Mutating an antibody Fv against a Campylobacter DUF1018 domain-containing protein

A tyrosine on one of the target's helices is the only aromatic residue in the site, and both antibody chains reach it. The target is a DUF1018 domain-containing protein from Campylobacter, possibly just one domain of it. Nothing here is measured: every structure and every effect is a computed prediction.

Target sequence: MTEKQAMLRRQLLSKIHTHKRYKELKASDAWETFLDCHFKICSSAKLSIKELYSCLDLLNGAINSVDEIDFKGREVIARDKKAISSAAQVDRIKELMKIIGWDELRLKKFVIKQLKIIADPFKMSVKNSSKLIYILGKIAKDKKA

Starting Fv: VH: QVQLQESGPGLVAPSQSLSITCTVSGFSLSSYSFNWVRQPPGKGLEWLGMIGAGEDEYYNSALKSRLSISKDNSKSQVFLKMNSLHTDDTARYYCARIGRPYRYYWGQGTTLTVSS VL: DIVLTQSPASLSASVGETVTITCRASGNVGFYLAWYQQKQGKSPQLLVYSVFLLEDGVPSRFSGSGSGTQYSLKINSLQPEDFGSYYCQHYDENPWTFGGGTKLEIK

Co-folded model of the target and the binder:
């Protein structure tokens, strides 16, 4: 996935997540049901660019259903799992480090020793960065009092 | 298979009204938005307006006072009506459904000539 | 309403040449710009959406670029089947509008 495609995806996701109808669905605990109904998935982050456009059309009331699932576009996203972590994932890791009170050395030790991942925690795969974010999120939750 | 077919009167006198019908098949009319686009002979495309799945209507601001778009879901038809015709309204008129990836599914168009 | 201004209005070029068509928007349309090709006597066909994404089946010699209010369509190594008219269209806020078109003629 190119940098332009990643920028477009972020903008479309931002339009979806700031949409009035999205906020209403999210508040009613209906967002994942909406995605499952129209796209057979539970996360908008897994939608292709074509499907993100369709999602906005649904929210805007321009359409009430979608023609088909974009399996080819979803394969592009799945292959991007081998890409290094995004700026957003790095920012989230750094935010969690601040909450927990860890420096970079502590983070590197944690990743190598506890997660058994031999990589730079800021240049890991998307998949491993997501694992780290999840685990750091649990640690940050335990740290709060 | 998605199909759209425009039909209209072909020839109309100035100051009269136009009604063009788009008959659709291969999908539910109530689930999609429809656009009307025209093209005068030898000239470019002009977007006229659309009707959404929720039946909200949007029109080209220059033509809004003369245009009306409607649909009849039971007949699988979308209608374009235009009043107070001028010779400048001579064009090929297309209906189009928005599809993926942001592709209009176009009809073949129907020609309108406005002439006395 | 956003006005799209295409240039040139017409263009003659030989097979094998590279041509560029431009589209200027009266306001920022972001990524929400498409390019259509229309061959004589036929309906318009989508070439490019989101400024730079090729529709399925469109040859890679077509490319789109631009941002904000300035956009272009580039055709490398022009082929005989590429002659016809080209239109930009925005699909940001309503109303959606088309550019005035560019007629591409083969010398």
């Amino acid at each position: 996935m190119t940098e332009k495609q990643a920028m477009l995806r972020r903008q479309l996701l931002s339009k979806i997540h700031t949409h009035k109808r999205y906020k209403e669905l999210k508040a009613s605990d209906a967002w994942e049901t909406f995605l499952d109904c129209h796209f057979k998935i539970c996360s908008s982050a897994k939608l292709s660019i074509k499907e993100l456009y369709s999602c906005l059309d649904l929210l805007n009331g321009a359409i009430n259903s979608v023609d088909e699932i974009d399996f080819k576009g979803r394969e592009v996203i799945a292959r991007d799992k081998k890409a290094i972590s995004s700026a957003a994932q790095v920012d989230r890791i750094k935010e969690l480090m601040k909450i927990i009170g860890w420096d970079e050395l502590r983070l590197k030790k944690f990743v190598i020793k506890q997660l058994k991942i031999i990589a730079d925690p800021f240049k890991m795969s998307v998949k491993n960065s997501s694992k780290l974010i999840y685990i750091l999120g649990k640690i940050a939750k335990d740290k709060k009092a | 298979q998605v199909q759209l077919q425009e039909s209209g009167p072909g020839l109309v006198a100035p100051s009269q009204s136009l009604s063009i019908t788009c008959t659709v098949s291969g999908f539910s009319l109530s689930s999609y938005s429809f656009n009307w686009v025209r093209q005068p002979p030898g000239k470019g495309l002009e977007w006229l307006g659309m009707i959404g799945a929720g039946e909200d209507e949007y029109y080209n601001s220059a033509l809004k006072s003369r245009l009306s778009i409607s649909k009849d879901n039971s007949k699988s038809q979308v209608f374009l009506k235009m009043n107070s015709l001028h010779t400048d309204d001579t064009a090929r008129y297309y209906c189009a459904r928005i599809g993926r990836p942001y592709r209009y599914y176009w009809g073949q168009g129907t020609t309108l000539t406005v002439s006395s | 309403d956003i006005v799209l201004t295409q240039s040139p209005a017409s263009l003659s070029a030989s097979v094998g040449e590279t041509v560029t068509i431009t589209c200027r928007a009266s306001g920022n349309v972001g990524f929400y710009l498409a390019w259509y090709q229309q061959k004589q006597g036929k309906s318009p066909q989508l070439l490019v959406y989101s400024v730079f994404l090729l529709e399925d089946g469109v040859p890679s010699r077509f490319s789109g670029s631009g941002s904000g209010t300035q956009y272009s369509l580039k055709i490398n190594s022009l082929q005989p089947e590429d002659f016809g008219s080209y239109y930009c269209q925005h699909y940001d806020e309503n109303p959606w509008t088309f550019g005035g078109g560019t007629k591409l003629e083969i010398k």

Binder residues carry the prefix HC (heavy chain) or LC (light chain), and residues without a prefix are the target's. Numbering is sequential along each chain and follows no antibody scheme.

The tyrosine is Y53, which shares a helix with I49, K50, S54 and D57. The light chain covers part of this helix and a neighboring helical face running from K4 to K15. The heavy chain meets Y53, K50 and the loop from G61 to D67. Each trial mutates the parent, meaning the best design so far, and is compared with it.

Trial 1. HC S30L in CDR-H1 is paired with LC Y91P in CDR-L3. The serine's backbone hydrogen-bonds to N64, while the tyrosine both packs against Y53 and hydrogen-bonds to it. Predicted binding is essentially unchanged, and the parent stays. HC L30 keeps the bond to N64, as suits a contact that needs no particular side chain. LC P91 has no lasting contact with the target. HC Y32 picks up I63, while HC A53 loses its backbone bond to A62 and LC Y32 leaves L12. The contacts do not explain why these losses cost so little.

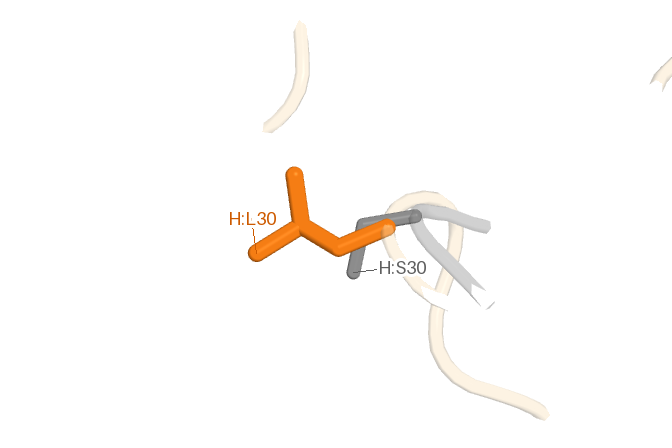
The site of HC S30L, with the old side chain gray and the new one orange; target residues, blue in the close-ups, are too distant to be drawn here. In every panel, a dashed line is a polar contact in that particular model; the discussion ignores those that don't recur across predictions.

Trial 2. HC R100Q and HC P101S change adjacent residues of CDR-H3, both of which rest against K50. The modelled interface improves, and this variant becomes the parent. HC Q100 only grazes the helix, but HC S101 packs on Y53 and hydrogen-bonds to D57 through both backbone and side chain. Nearby, HC Y32 gains I63, HC S33 gains A62 and LC Y49 gains Y53, although HC A53 loses its bond to A62. Proline has no backbone NH, whereas serine offers an NH and a hydroxyl, both suited to a carboxylate. Removing a positive charge beside K50 may also help, so the credit belongs to the pair.

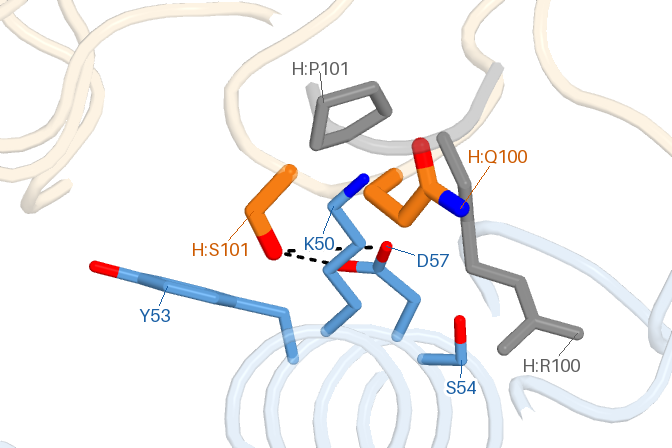
HC R100Q and HC P101S with target K50, Y53, S54 and D57, the old binder superposed on the new pose.

Trial 3. HC Y32L in CDR-H1 comes with the framework mutation LC Y49M. HC Y32 lies against I63 and D67 and hydrogen-bonds to the latter, and LC Y49 packs on Y53. The predicted effect is strongly negative, so the parent is kept. The variant has no reliable pose from which to read contacts. Leucine cannot bond to D67 through its side chain, and methionine lacks a flat ring to lay against Y53. Either loss could be responsible.

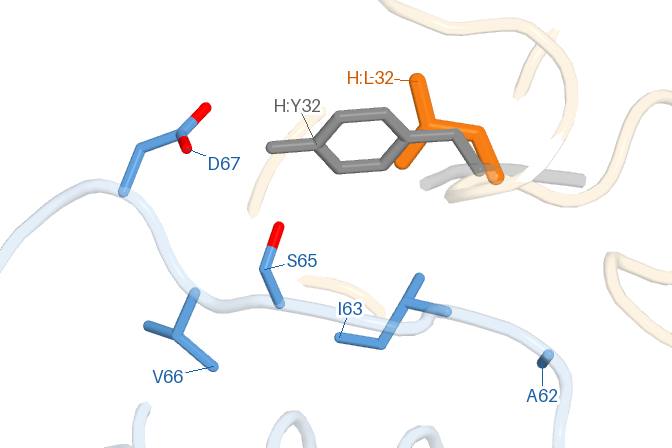
HC Y32L beside target A62, I63, S65, V66 and D67.

Trial 4. The mutations are HC S31N and LC F31L, one in each chain's first CDR. The serine makes a backbone-to-backbone hydrogen bond with N64, and the phenylalanine covers M7, L8 and Q11. Together they are computed to be unfavorable and are not carried forward. HC N31 keeps the backbone bond and adds packing on N64 and S65. LC L31 reaches L8 and Q11 but no longer M7, and HC S101 loses its backbone bond to D57. Leucine may be a poorer cover than a broad ring for this largely nonpolar patch, though the pairing leaves the cause open.

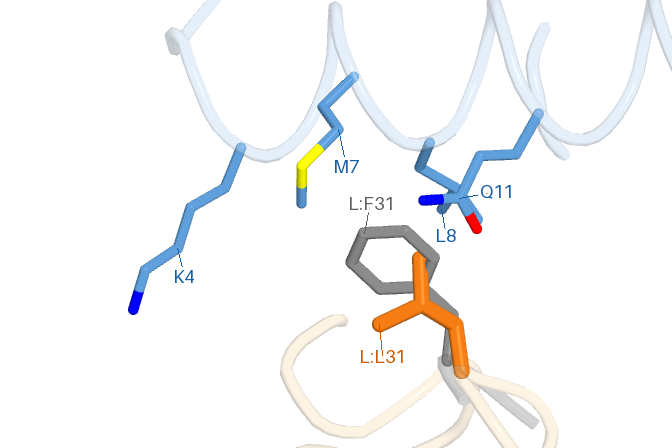
LC F31L with target K4, M7, L8 and Q11.

Trial 5. HC S33T in CDR-H1 is combined with LC F52T in CDR-L2. The serine sits against A62 and hydrogen-bonds to its backbone through both main chain and hydroxyl. The phenylalanine lies on K4 and Q5. The modelled interface deteriorates sharply, and the parent stands. No dependable pose emerges. Threonine's extra methyl could crowd the close approach to A62, while at LC 52 it offers far less surface than a ring to the long side chains of K4 and Q5.

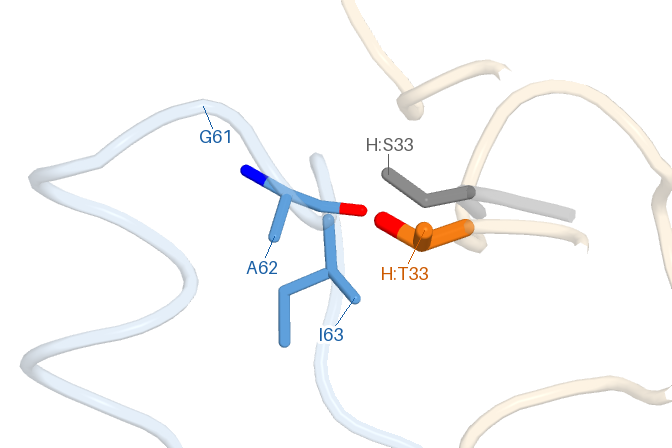
HC S33T with target G61, A62 and I63, the variant superposed on the parent's pose.

Trial 6. HC Y102F in CDR-H3 and LC Y32F in CDR-L1 each remove a hydroxyl. HC Y102 packs on Y53, and LC Y32 hydrogen-bonds to Q11 while lying against Q11, L12, K15 and Y53. Predicted binding is reduced, and neither mutation is kept. LC F32 retains the packing but cannot make the bond. HC F102 leaves Y53 and just brushes D57, and LC L53 loses Q5. HC Q100 gains contacts with S54 and the D67 backbone, and HC S101 with the K50 backbone, but these apparently do not make up the difference.

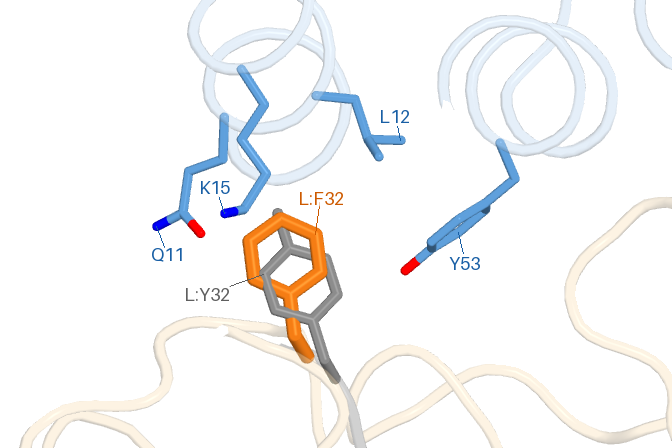
LC Y32F among target Q11, L12, K15 and Y53.

Trial 7. HC R97H alters the base of CDR-H3, where the arginine forms a salt bridge with D67. This mutation is computed to be highly unfavorable, leaving the parent in place. The variant cannot be positioned on the target with confidence. Histidine is shorter and mostly uncharged at neutral pH, so it probably cannot replace arginine opposite the aspartate, and it may also support the CDR differently. With no second mutation present, the effect belongs to this position.

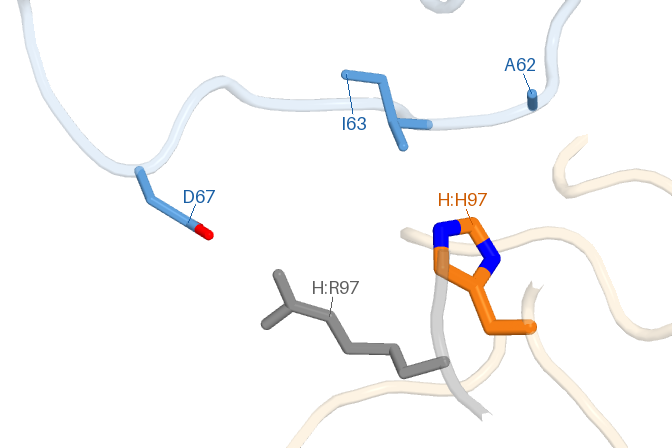
HC R97H near target A62, I63 and D67.

Trial 8. LC Y49R and LC Y91F change tyrosines that both pack on Y53, with LC Y91 also hydrogen-bonding to it. Predicted binding is greatly reduced, and the parent remains. Again no pose can be trusted. Arginine brings a positive charge near K50, and phenylalanine gives up the bond to Y53. Because the more drastic LC Y91P is tolerated in trial 1, albeit in another background, suspicion falls mainly on LC 49, which also loses its tyrosine in trial 3.

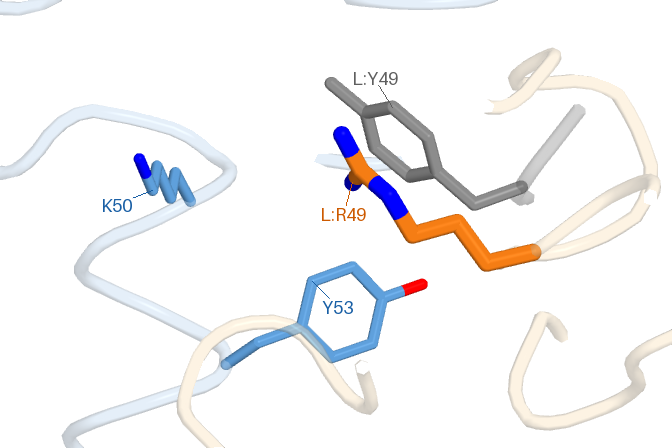
LC Y49R with target K50 and Y53.

Trial 9. HC S31N returns, now with HC G52L in CDR-H2. The serine has its backbone bond to N64, and the glycine has no persistent target contact. The predicted effect is positive, and both mutations enter the parent. HC N31 again keeps the bond and packs on N64 and S65. HC L52 settles on G61 and A62, and HC G54 gains a backbone-to-backbone bond with G61. Such small target residues leave room for a larger nonpolar partner, which plausibly steadies CDR-H2 along the loop. The contrast with trial 4 suggests that the accompanying mutation matters, but HC S31N is never seen alone.

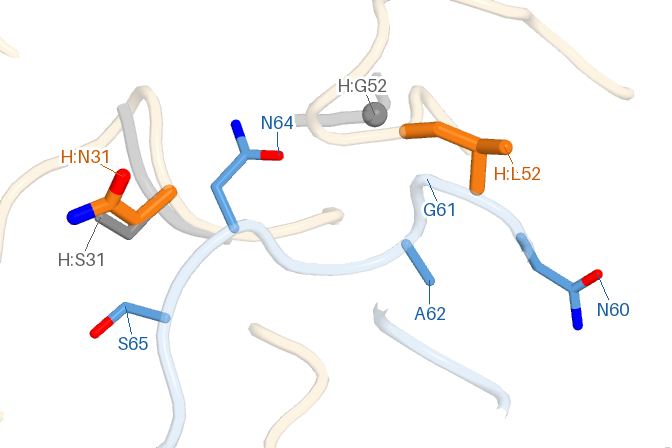
HC S31N and HC G52L along target N60, G61, A62, N64 and S65.

Trial 10. LC F31R is paired with LC Y49F. The phenylalanine covers M7, L8 and Q11, and the tyrosine packs on K50 and Y53. The modelled interface deteriorates severely, so the parent is retained. No credible pose is found. A charged arginine is a poor chemical match for M7 and L8, which may be explanation enough. Yet methionine, arginine and now phenylalanine at LC 49 all accompany large losses, so tyrosine itself may matter there, although each comes with another mutation.

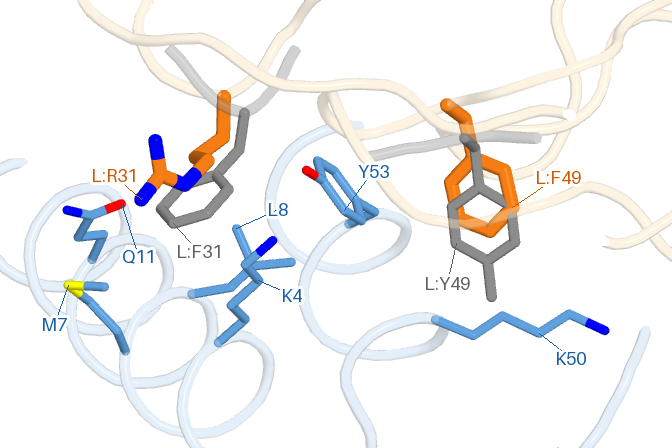
LC F31R and LC Y49F with target K4, M7, L8, Q11, K50 and Y53.

Trial 11. HC Y102Q is tried with LC Y32F. HC Y102 rests on Y53, while LC Y32 bonds to Q11 and packs on L12, K15 and Y53. The pair is computed to be about neutral, and the parent does not change. HC Q102 shifts to I63, and LC F32 packs much as the tyrosine does, without the bond. LC D92 gains a salt bridge with K15 and HC S101 touches S54, while HC N31 and HC S33 lose their packing on the target loop. Gains and losses may cancel, which suggests that neither tyrosine is indispensable.

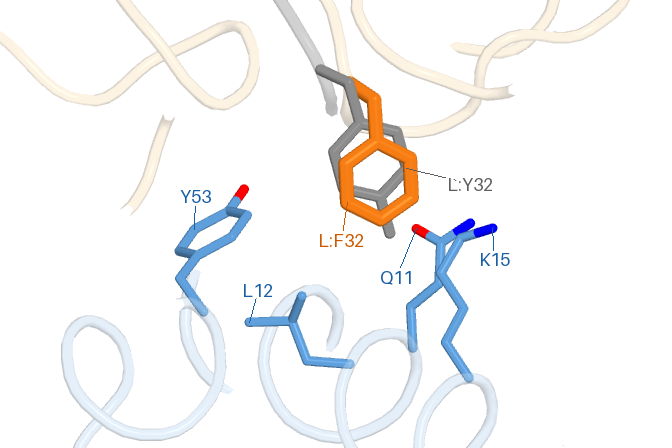
LC Y32F beside target Q11, L12, K15 and Y53.

Trial 12. HC G54N adds a side chain in CDR-H2, where the glycine makes a backbone-to-backbone bond with G61. Predicted binding is improved, giving a new parent. HC N54 keeps that bond and also packs on G61. Elsewhere, LC Y32 gains packing on Q11 and HC S33 loses its packing on A62. Asparagine tolerates many of the turn conformations that glycine adopts, so it probably adds contact surface without upsetting the backbone pairing.

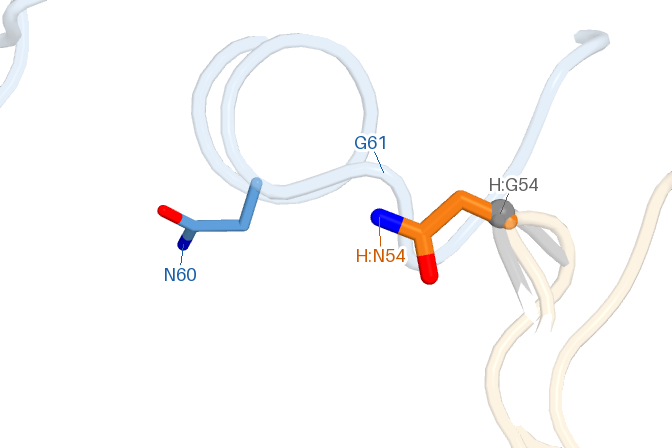
HC G54N next to target N60 and G61.

Trial 13. HC A53T in CDR-H2 accompanies LC F31L. The alanine has a backbone bond with G61 and packs on I63, and the phenylalanine covers M7, L8 and Q11. The predicted effect is large and negative, and the parent is kept. HC T53 adds hydrogen bonds to N64 and the G61 backbone, and HC Y32 and HC S33 gain packing. However, HC L52 comes away from G61 and A62, and HC N54 loses its bond to G61. The branched threonine may gain its contacts by displacing its neighbors. LC L31 reaches M7, L8 and Q11 this time, so the missing M7 contact of trial 4 cannot be a general explanation, although leucine may still fit less well.

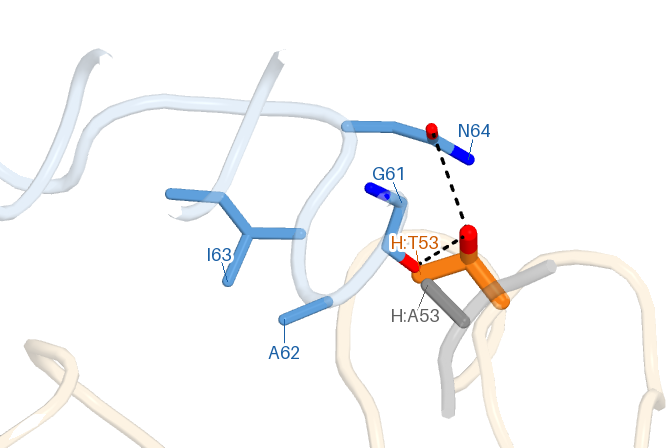
HC A53T with target G61, A62, I63 and N64.

Trial 14. HC S30T joins LC Y32F. The serine's backbone bonds to N64, and the tyrosine bonds to Q11 and packs on Q11, L12, K15 and Y53. The combination is computed to be unfavorable and is set aside. HC T30 keeps its bond, and LC F32 keeps only its packing. HC N31 trades its backbone bond with N64 for hydrogen bonds to S65, HC A53 gains A62, and HC S33 loses its main-chain pairing with A62. Both the shifted CDR-H1 and the missing hydroxyl could contribute.

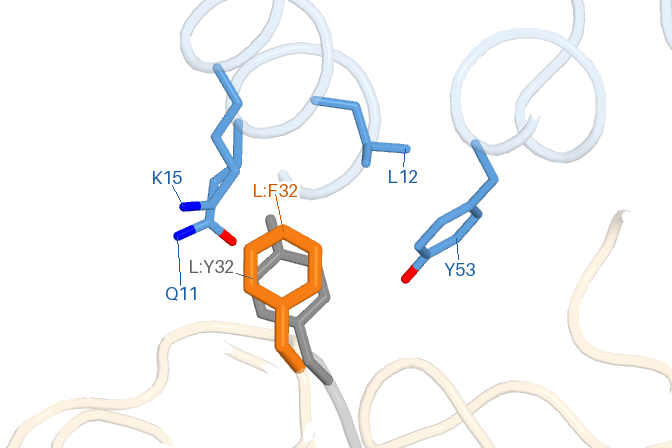
LC Y32F and the surrounding target residues Q11, L12, K15 and Y53.

Trial 15. HC E55G in CDR-H2 is combined with LC Y32F. The glutamate has no stable target contact, and the tyrosine has its bond to Q11 and its packing on Q11, L12, K15 and Y53. The modelled interface deteriorates, and the parent stays. HC G55 touches nothing consistently, and LC F32 again packs without the bond. HC N31 loses its packing on N64 and S65, and the salt bridge from HC R97 to D67 disappears. Glycine may loosen CDR-H2, but the contacts do not explain those more distant losses.

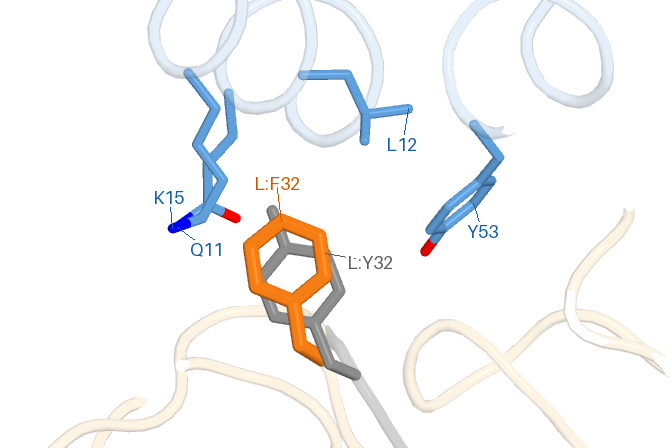
LC Y32F facing target Q11, L12, K15 and Y53.

The best design is the one from trial 12, carrying HC S31N, HC G52L, HC G54N, HC R100Q and HC P101S with the original light chain. Its predicted binding is greatly improved over the start, and its interface is modelled with confidence. In this model HC Q100 hydrogen-bonds to S54 and to the backbone of K50.

Final Fv: VH: QVQLQESGPGLVAPSQSLSITCTVSGFSLSNYSFNWVRQPPGKGLEWLGMILANEDEYYNSALKSRLSISKDNSKSQVFLKMNSLHTDDTARYYCARIGQSYRYYWGQGTTLTVSS VL: DIVLTQSPASLSASVGETVTITCRASGNVGFYLAWYQQKQGKSPQLLVYSVFLLEDGVPSRFSGSGSGTQYSLKINSLQPEDFGSYYCQHYDENPWTFGGGTKLEIK

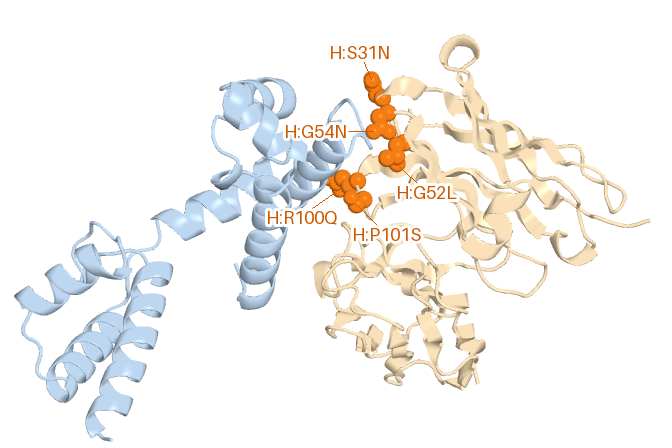
The whole final complex, with the target pale blue, the binder pale orange and the side chains that differ from the start as orange spheres.

Along the target's loop, the predictions favor backbone pairing with G61, A62 and N64, filled out by leucine at HC 52 and asparagine at HC 31 and HC 54. Small residues at HC 33 and HC 53 appear safest. D67 is best met by arginine at HC 97, with the hydroxyl of HC Y32 alongside. On the Y53 helix, the favored pair is a neutral, polar residue at HC 100 and a small hydrogen-bond donor at HC 101 facing D57, while LC D56 supplies a negative charge for K50.

The other helical face suits aromatic rings: phenylalanines at LC 31 and LC 52 over the stretch from K4 to Q11, and preferably tyrosine at LC 32, since no variant lacking its bond to Q11 comes out ahead. Around Y53, LC 91 and HC 102 tolerate some replacements, whereas LC Y49 is best left alone even though it has no steady contact in the final model. The predictions argue most directly against histidine at HC 97. On the weaker evidence of paired mutations, they also argue against shrinking or charging the light chain's phenylalanines and against placing branched threonines tight against the target's loop.